# Designing a minibinder against a Roizmanbacteria HPt domain

A phenylalanine, set directly after a tyrosine near the end of a helix, is the most distinctive residue of the site examined here. It belongs to an HPt domain-containing protein from Candidatus Roizmanbacteria, the target of a 70-residue helical minibinder.

Target sequence, possibly a single domain of the protein: MTNLDLAKYKSLYLKTAREHLIDLKKNLFQLNQNPTDQQLIYEVFRLFHSLKSQNYFMGFEKTANFCKALESFFRAIKEGKRNYDPTKSQVIQDTFTKLENSLANIEKDNTEIDLSQDIINLEEKLGVNMSS

Starting binder: MRRRYSRAERERLLEQYRKYVFKNLEKILKEIEEAIRRGESEEEIEELEEELEDFFVDKNDSVADKVYDR

Predicted structure:
Amino acid sequence: MTNLDLAKYKSLYLKTAREHLIDLKKNLFQLNQNPTDQQLIYEVFRLFHSLKSQNYFMGFEKTANFCKALESFFRAIKEGKRNYDPTKSQVIQDTFTKLENSLANIEKDNTEIDLSQDIINLEEKLGVNMSS
Amino acid sequence: MRRRYSRAERERLLEQYRKYVFKNLEKILKEIEEAIRRGESEEEIEELEEELEDFFVDKNDSVADKVYDR
Repeated sequence: MTNLDLAKYKSLYLKTAREHLIDLKKNLFQLNQNPTDQQLIYEVFRLFHSLKSQNYFMGFEKTANFCKALESFFRAIKEGKRNYDPTKSQVIQDTFTKLENSLANIEKDNTEIDLSQDIINLEEKLGVNMSS
Repeated sequence: MRRRYSRAERERLLEQYRKYVFKNLEKILKEIEEAIRRGESEEEIEELEEELEDFFVDKNDSVADKVYDR
């Protein structure tokens, strides 16, 4: 794949990933108002799943692993293994900022942010263990 | 399938999938380039760009199911 083709795919990736983050913010706001709404839980799970997949596809493995942690957290809620706790909303909102920062760094420098410590911090704040 | 893929198997499947996806994205990108050259409307070009985005999102979701989620 040429450098020009890579630039075209990067632009596509950034647009779709940022649209997913916009949708995540909207769905999380609604979920905080109705924490047991199964459609909202599924949609948040689906959006993190899609972000994970897009990042693996592009080779942004560190960003993908961060999305996988979030996907796993919401999968457990979707499957009834945990309840969504709206008092943890700020923890989730902070992840949007971290993802936006990684996308901005990819846009600027073609390099993702190393989110490895952020996964550990996320696990601690949410009280979960994630398998890698 | 219930079996986990090894790391090497995942990388091979992802590479095959990337080749397929990029080939199809390349076709849509060429359609967009040709539409621009023909002077088609911004609405027609935007429709092709939406097709590009939909293909990208839909195919990546499928990869995650096969390679990373099992």

Nothing here is measured in a laboratory: every structure is computed, and every outcome is judged from the modelled interface. Each variant is built on, and compared with, the best design so far, called the template. Replacements are always in the binder, and the target's residues are identified as such.

## The faces of binder helices 1 and 2

The starting design has no reliable placement on the target, so F22 in helix 1 and E53 in helix 2 have no assignable contacts when F22Y and E53D are made together. The variant is predicted to bind worse. It too lacks a dependable pose, leaving no contacts to explain the result.

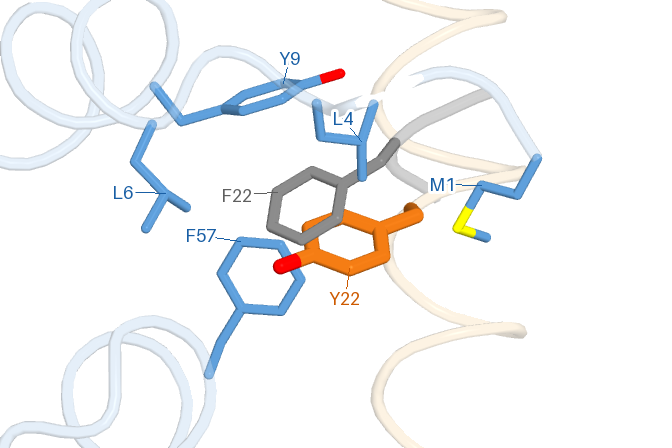
F22Y is shown near target M1, Y9 and F57, with the old side chain gray, the new one orange and target residues blue. Throughout, dashed lines are the polar contacts of just the one model drawn; only those that persist from model to model count as bonds in the text.

Y17Q exchanges an aromatic residue in helix 1, also without known partners, for an amide. Predicted binding stays about the same. The binder is still not placed, so this says little about the position.

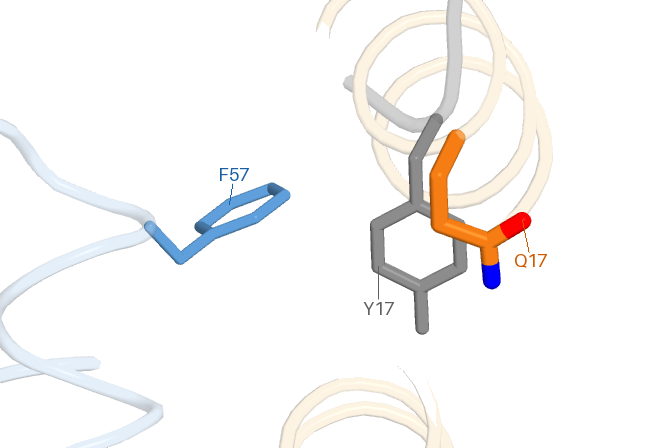
Y17Q is shown with target F57.

V57Y puts a large ring in helix 2, in place of a valine with no defined contacts. This variant is predicted to bind worse, and it offers no trustworthy complex from which to infer why.

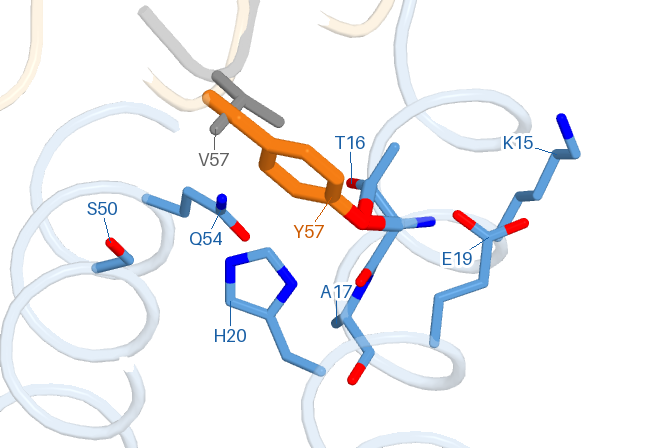
V57Y is shown with target T16, H20, S50 and Q54.

E53R and V57L reverse a charge and lengthen an aliphatic side chain, one turn apart in the same unplaced helix. The pair is predicted to bind far better and becomes the template. A defined complex appears, with R53 against target T16 and L57 against target Q54. Arginine may suit the nearby acidic target E19 better than glutamate does, and leucine reaches further than valine, but their contributions cannot be separated.

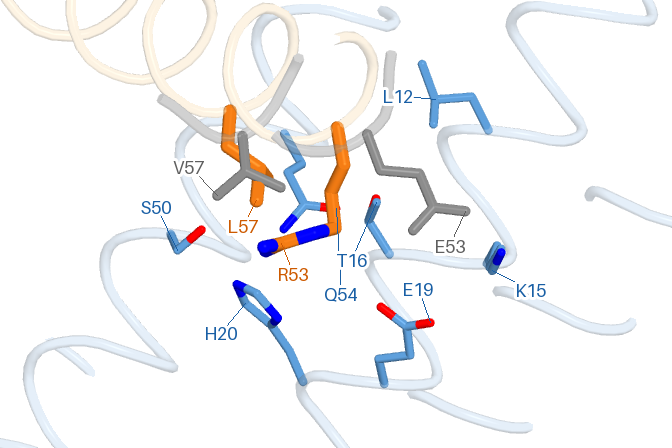
E53R and V57L are shown with target T16, E19, H20 and Q54.

E33D shortens a helix 1 residue with no lasting target contact, while L57N makes the leucine beside target Q54 polar. Binding is predicted to be far worse, and the pose is no longer reliable. Losing a nonpolar side chain at the interface is the likelier cause.

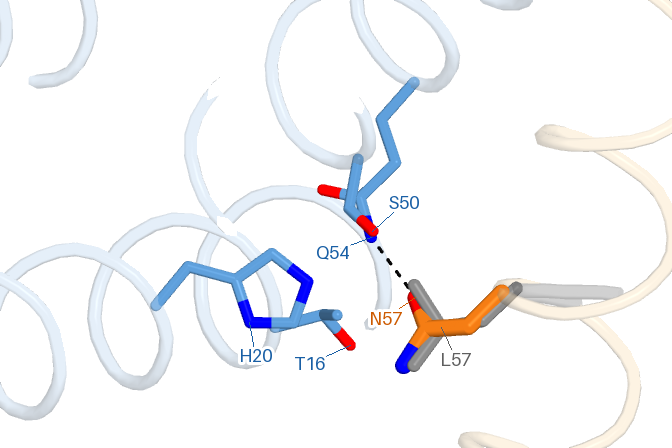
L57N is shown with target T16, H20, S50 and Q54.

E26 makes a hydrogen bond involving backbone with target Y9, and F56 lies against target L12, Y13 and F57. With E26D and F56R, the design is predicted to bind far worse. No dependable complex remains, perhaps because a long, charged arginine is ill suited to that largely nonpolar patch.

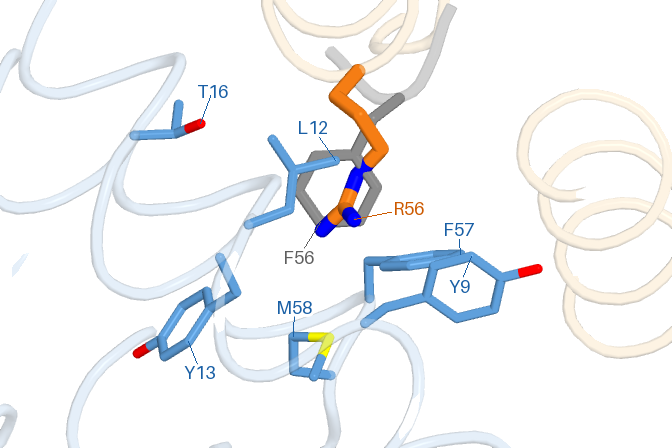
F56R is shown with target L12, Y13, T16 and F57.

## Around target Y9 and F57

F22L removes a ring that touches target M1, Y9 and F57 and whose backbone hydrogen-bonds to Y9; L57F adds a ring at the contact with target Q54. The variant is predicted to bind far worse and cannot be placed with confidence. Reduced aromatic packing at 22 or crowding at 57 could be responsible.

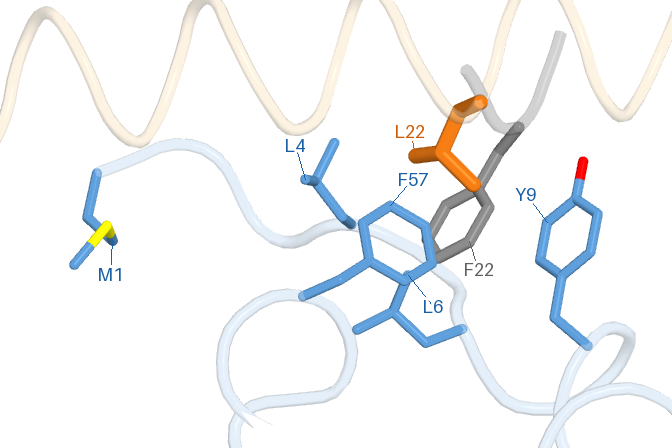
F22L is shown with target M1, L6, Y9 and F57.

R18 rests on target F57 and hydrogen-bonds to its backbone. R18Y is combined with L57Y, again beside target Q54. The prediction is for far worse binding, with no settled pose. Tyrosine may be unable to reproduce the arginine's bond, although every variant that puts a ring at 57 also fares poorly.

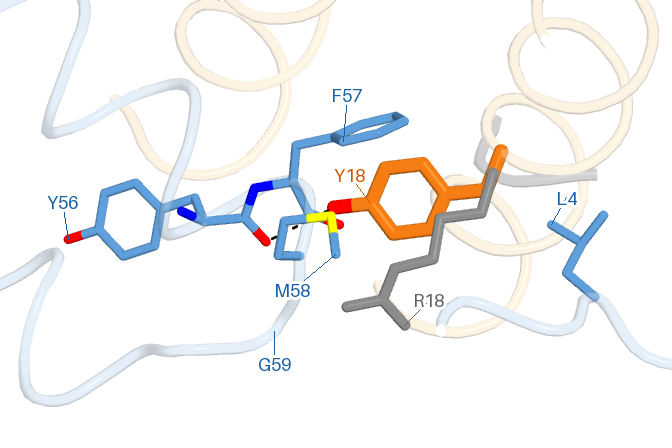
R18Y is shown with target Y56, F57 and M58.

L52W enlarges a helix 2 residue touching target L12, and N60T alters a loop residue lying on target S53, Q54 and F57. Together they are predicted to bind worse. Both new side chains keep those partners, and binder F56 gains target Q54, but binder D61 loses its hydrogen bond to target S53. A branched threonine may disturb the loop.

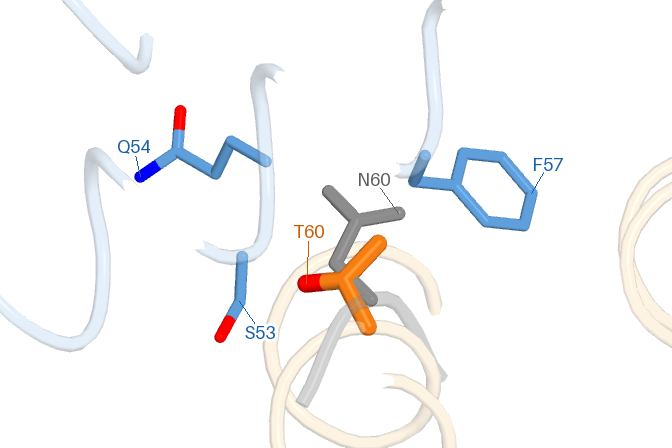
N60T is shown with target S53, Q54 and F57.

In helix 1, V21L enlarges a contact with target F57, while L29V trims one with target Y9. This variant is predicted to bind far worse. Its placement becomes uncertain, which suggests that side-chain size matters against at least one of these rings.

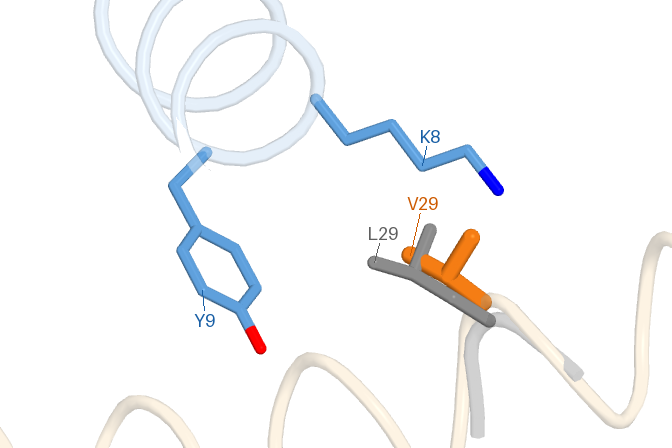
L29V is shown with target K8 and Y9, the variant laid onto the template's pose.

E26D returns at the backbone bond with target Y9, now alongside K59M, at a loop position with no persistent contact. The design is predicted to bind far better, and both replacements enter the template. D26 keeps the backbone bond, adds a hydrogen bond to target Y9 and forms a salt bridge with target K8, while binder L14 reaches target F57. The shorter acid plausibly positions its charge better, though M59 may help without a steady contact of its own. The result also points to F56R as the earlier liability.

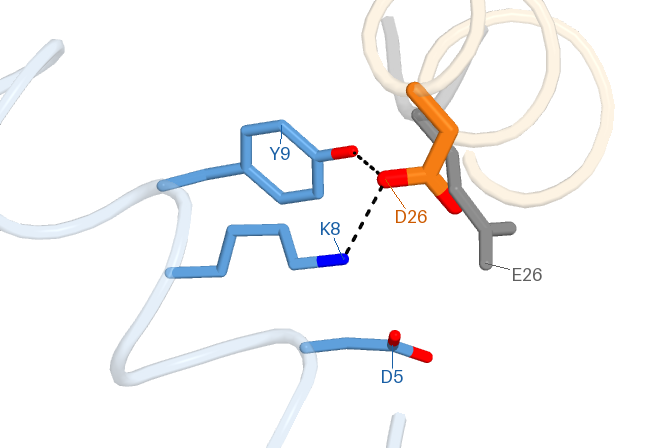
E26D is shown with target D5, K8 and Y9.

## The loop and helix 3 beside target S53 and Y56

A64L enlarges a helix 3 alanine that sits against target S53 and Y56. On its own, it is predicted to make binding far worse. L64 retains only target Y56, and the binder shifts. Despite some new packing elsewhere, binder R18 and D26 lose backbone bonds with target M58 and Y9, respectively. Leucine's bulk probably pushes the binder out of position.

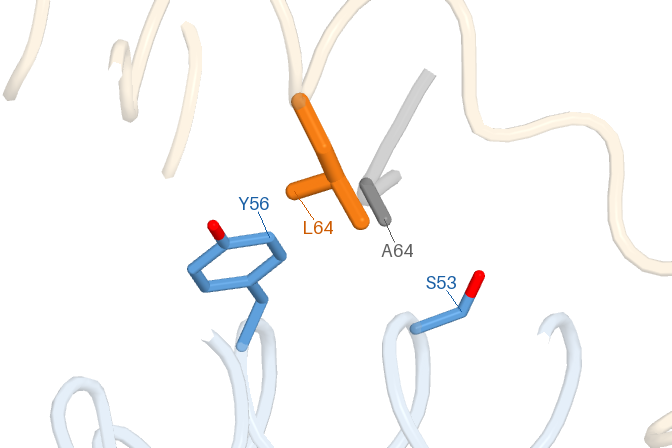
A64L is shown with target S53 and Y56.

A64N puts an amide at the same contact, together with E34D, which has no regular partner on the target. Predicted binding is essentially unchanged, and the template stands. N64 keeps target S53 but not Y56, so a compact polar residue seems tolerable. The same backbone bonds are lost as with leucine, so their loss alone cannot explain that variant's result.

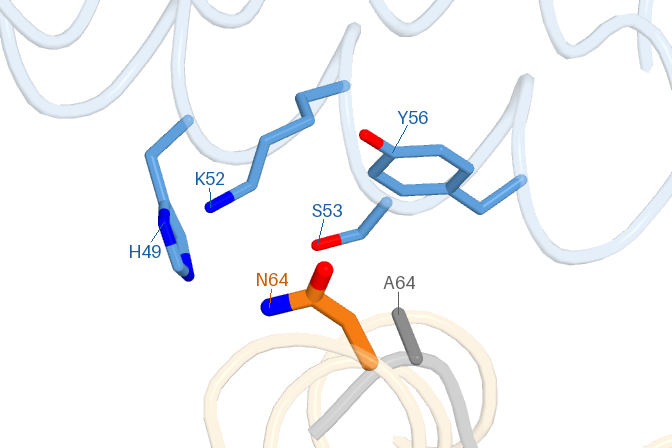
A64N is shown with target K52, S53 and Y56.

R10K changes a helix 1 residue that just grazes target E61, and N60L makes the loop contact with target S53, Q54 and F57 nonpolar. The variant is predicted to bind far worse and has no credible pose. Asparagine's polarity or loop geometry may matter, though R10K could contribute.

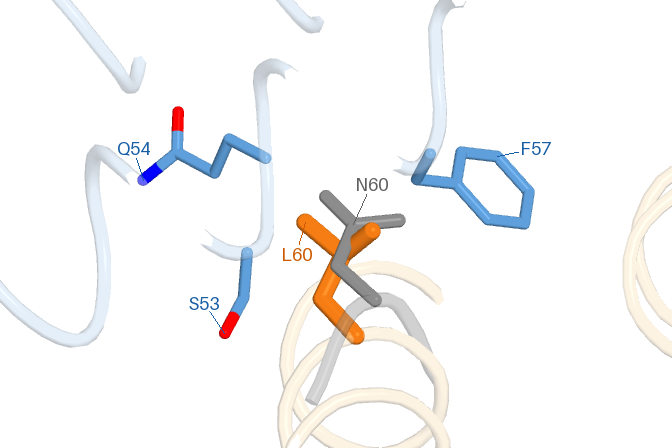
N60L is shown with target S53, Q54 and F57.

## Across the breadth of the interface

F22W enlarges the ring against target M1, Y9 and F57, while R70W removes a terminal positive side chain close to the like-charged target K52. Far worse binding is predicted. W22 adds target M58 to its partners and W70 meets target Y56 and K68, but binder A64 leaves target Y56 and binder R18 loses its bond to target M58. The large rings may gain their contacts at the expense of the overall fit.

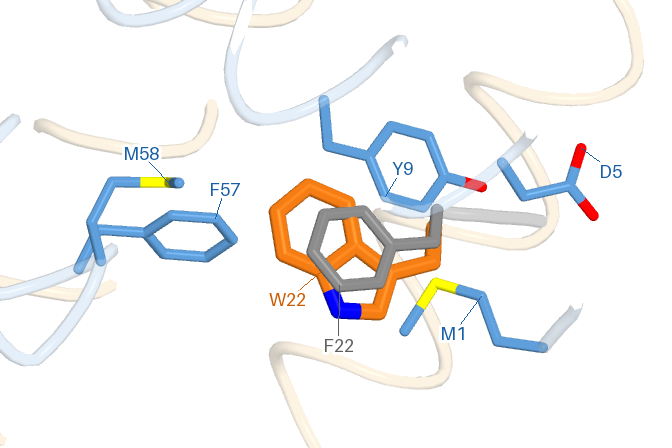
F22W is shown with target M1, Y9, F57 and M58.

R53 forms a salt bridge with target E19 in this template, and R53K preserves its charge. The lysine variant is predicted to bind far worse. K53 still pairs with target E19 and touches target T16, but the pose moves. Binder E49 gains a salt bridge to target K15, while binder L14, R18 and F22 lose interactions. Charge alone appears insufficient: arginine's reach and broad hydrogen-bonding group probably matter.

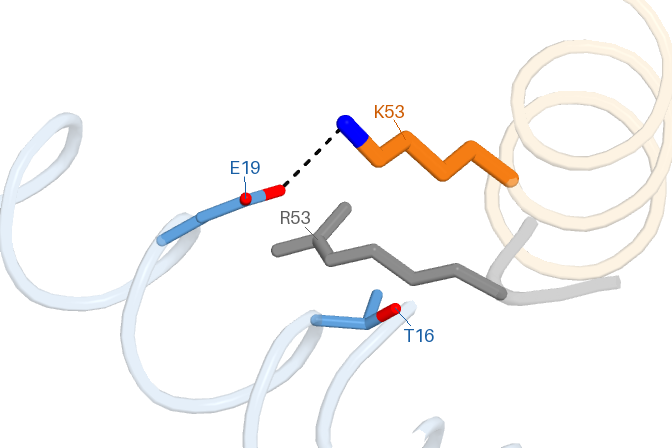
R53K is shown with target T16 and E19, the template laid onto the new pose.

L29F enlarges the contact with target K8 and Y9, and N60L again replaces the asparagine on target S53, Q54 and F57. This combination is predicted to bind far worse. Both residues retain their partners, yet the backbone bonds of binder R18 and D26 disappear, as does binder Y68's contact with target E61. Recurrence casts suspicion on N60L, though it is never tested alone.

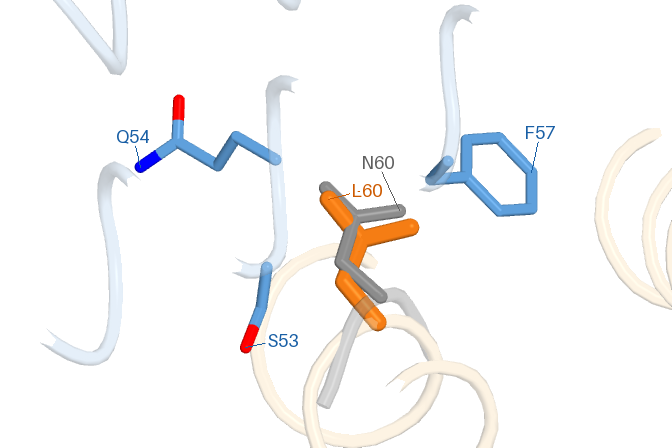
N60L is shown with target S53, Q54 and F57.

F56Q substitutes a neutral amide for the ring against target L12, Y13 and F57. The variant is predicted to bind better and is carried forward. In a shifted pose, Q56 lies against target T16, hydrogen-bonds to it and makes a backbone-mediated bond with target S50. Binder Y17 now engages target S53, Y56 and F57, while binder L14, R18 and F22 give up some interactions. Glutamine apparently finds polar partners without bringing the charge and length of arginine.

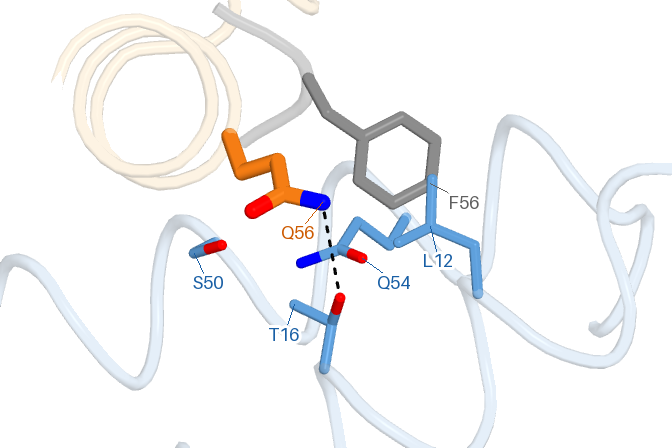
F56Q is shown with target L12, T16, S50 and Q54, the template laid onto the new pose.

## What the target asks of a binder

The best design carries E26D, E53R, F56Q, L57 from V57L, and K59M. It has a confidently modelled interface and is predicted to bind far better than the start.

Final binder: MRRRYSRAERERLLEQYRKYVFKNLDKILKEIEEAIRRGESEEEIEELEEELRDFQLDMNDSVADKVYDR

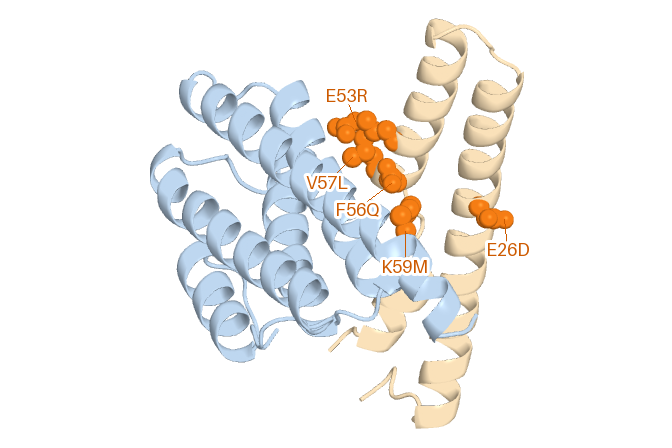
The final complex is shown with the target pale blue, the binder pale orange and side chains that differ from the start as orange spheres.

The predictions favor a helix 1 that covers target Y9 and F57 with aromatic and aliphatic side chains, here Y17, V21, F22 and L25. Binder R18 bonds to the backbone of target F57, and L29 meets target L12.

On helix 2, they favor arginine at 53, now paired with target D23, and a neutral polar residue at 56 for target T16. Leucine suits 57, which now lies against target H20, R46 and L47. D26 and M59 are supported only as a pair, and in the final pose it is M59 that touches the target, at H49 and S53.

Complementary charges surround these contacts, although their individual value is not isolated. Binder D54 and D58 pair with target R46; binder D61, D65 and D69 with target K52 or K68; and binder R10 with target E61. Helix 3 covers target Y56 with A64 and Y68.

The clearest replacements to avoid, on these predictions, are lysine at 53 and leucine at 64. With less certainty, since they mostly appear in pairs, the predictions also disfavor arginine at 56, rings or asparagine at 57, and departures from F22, L29 and N60.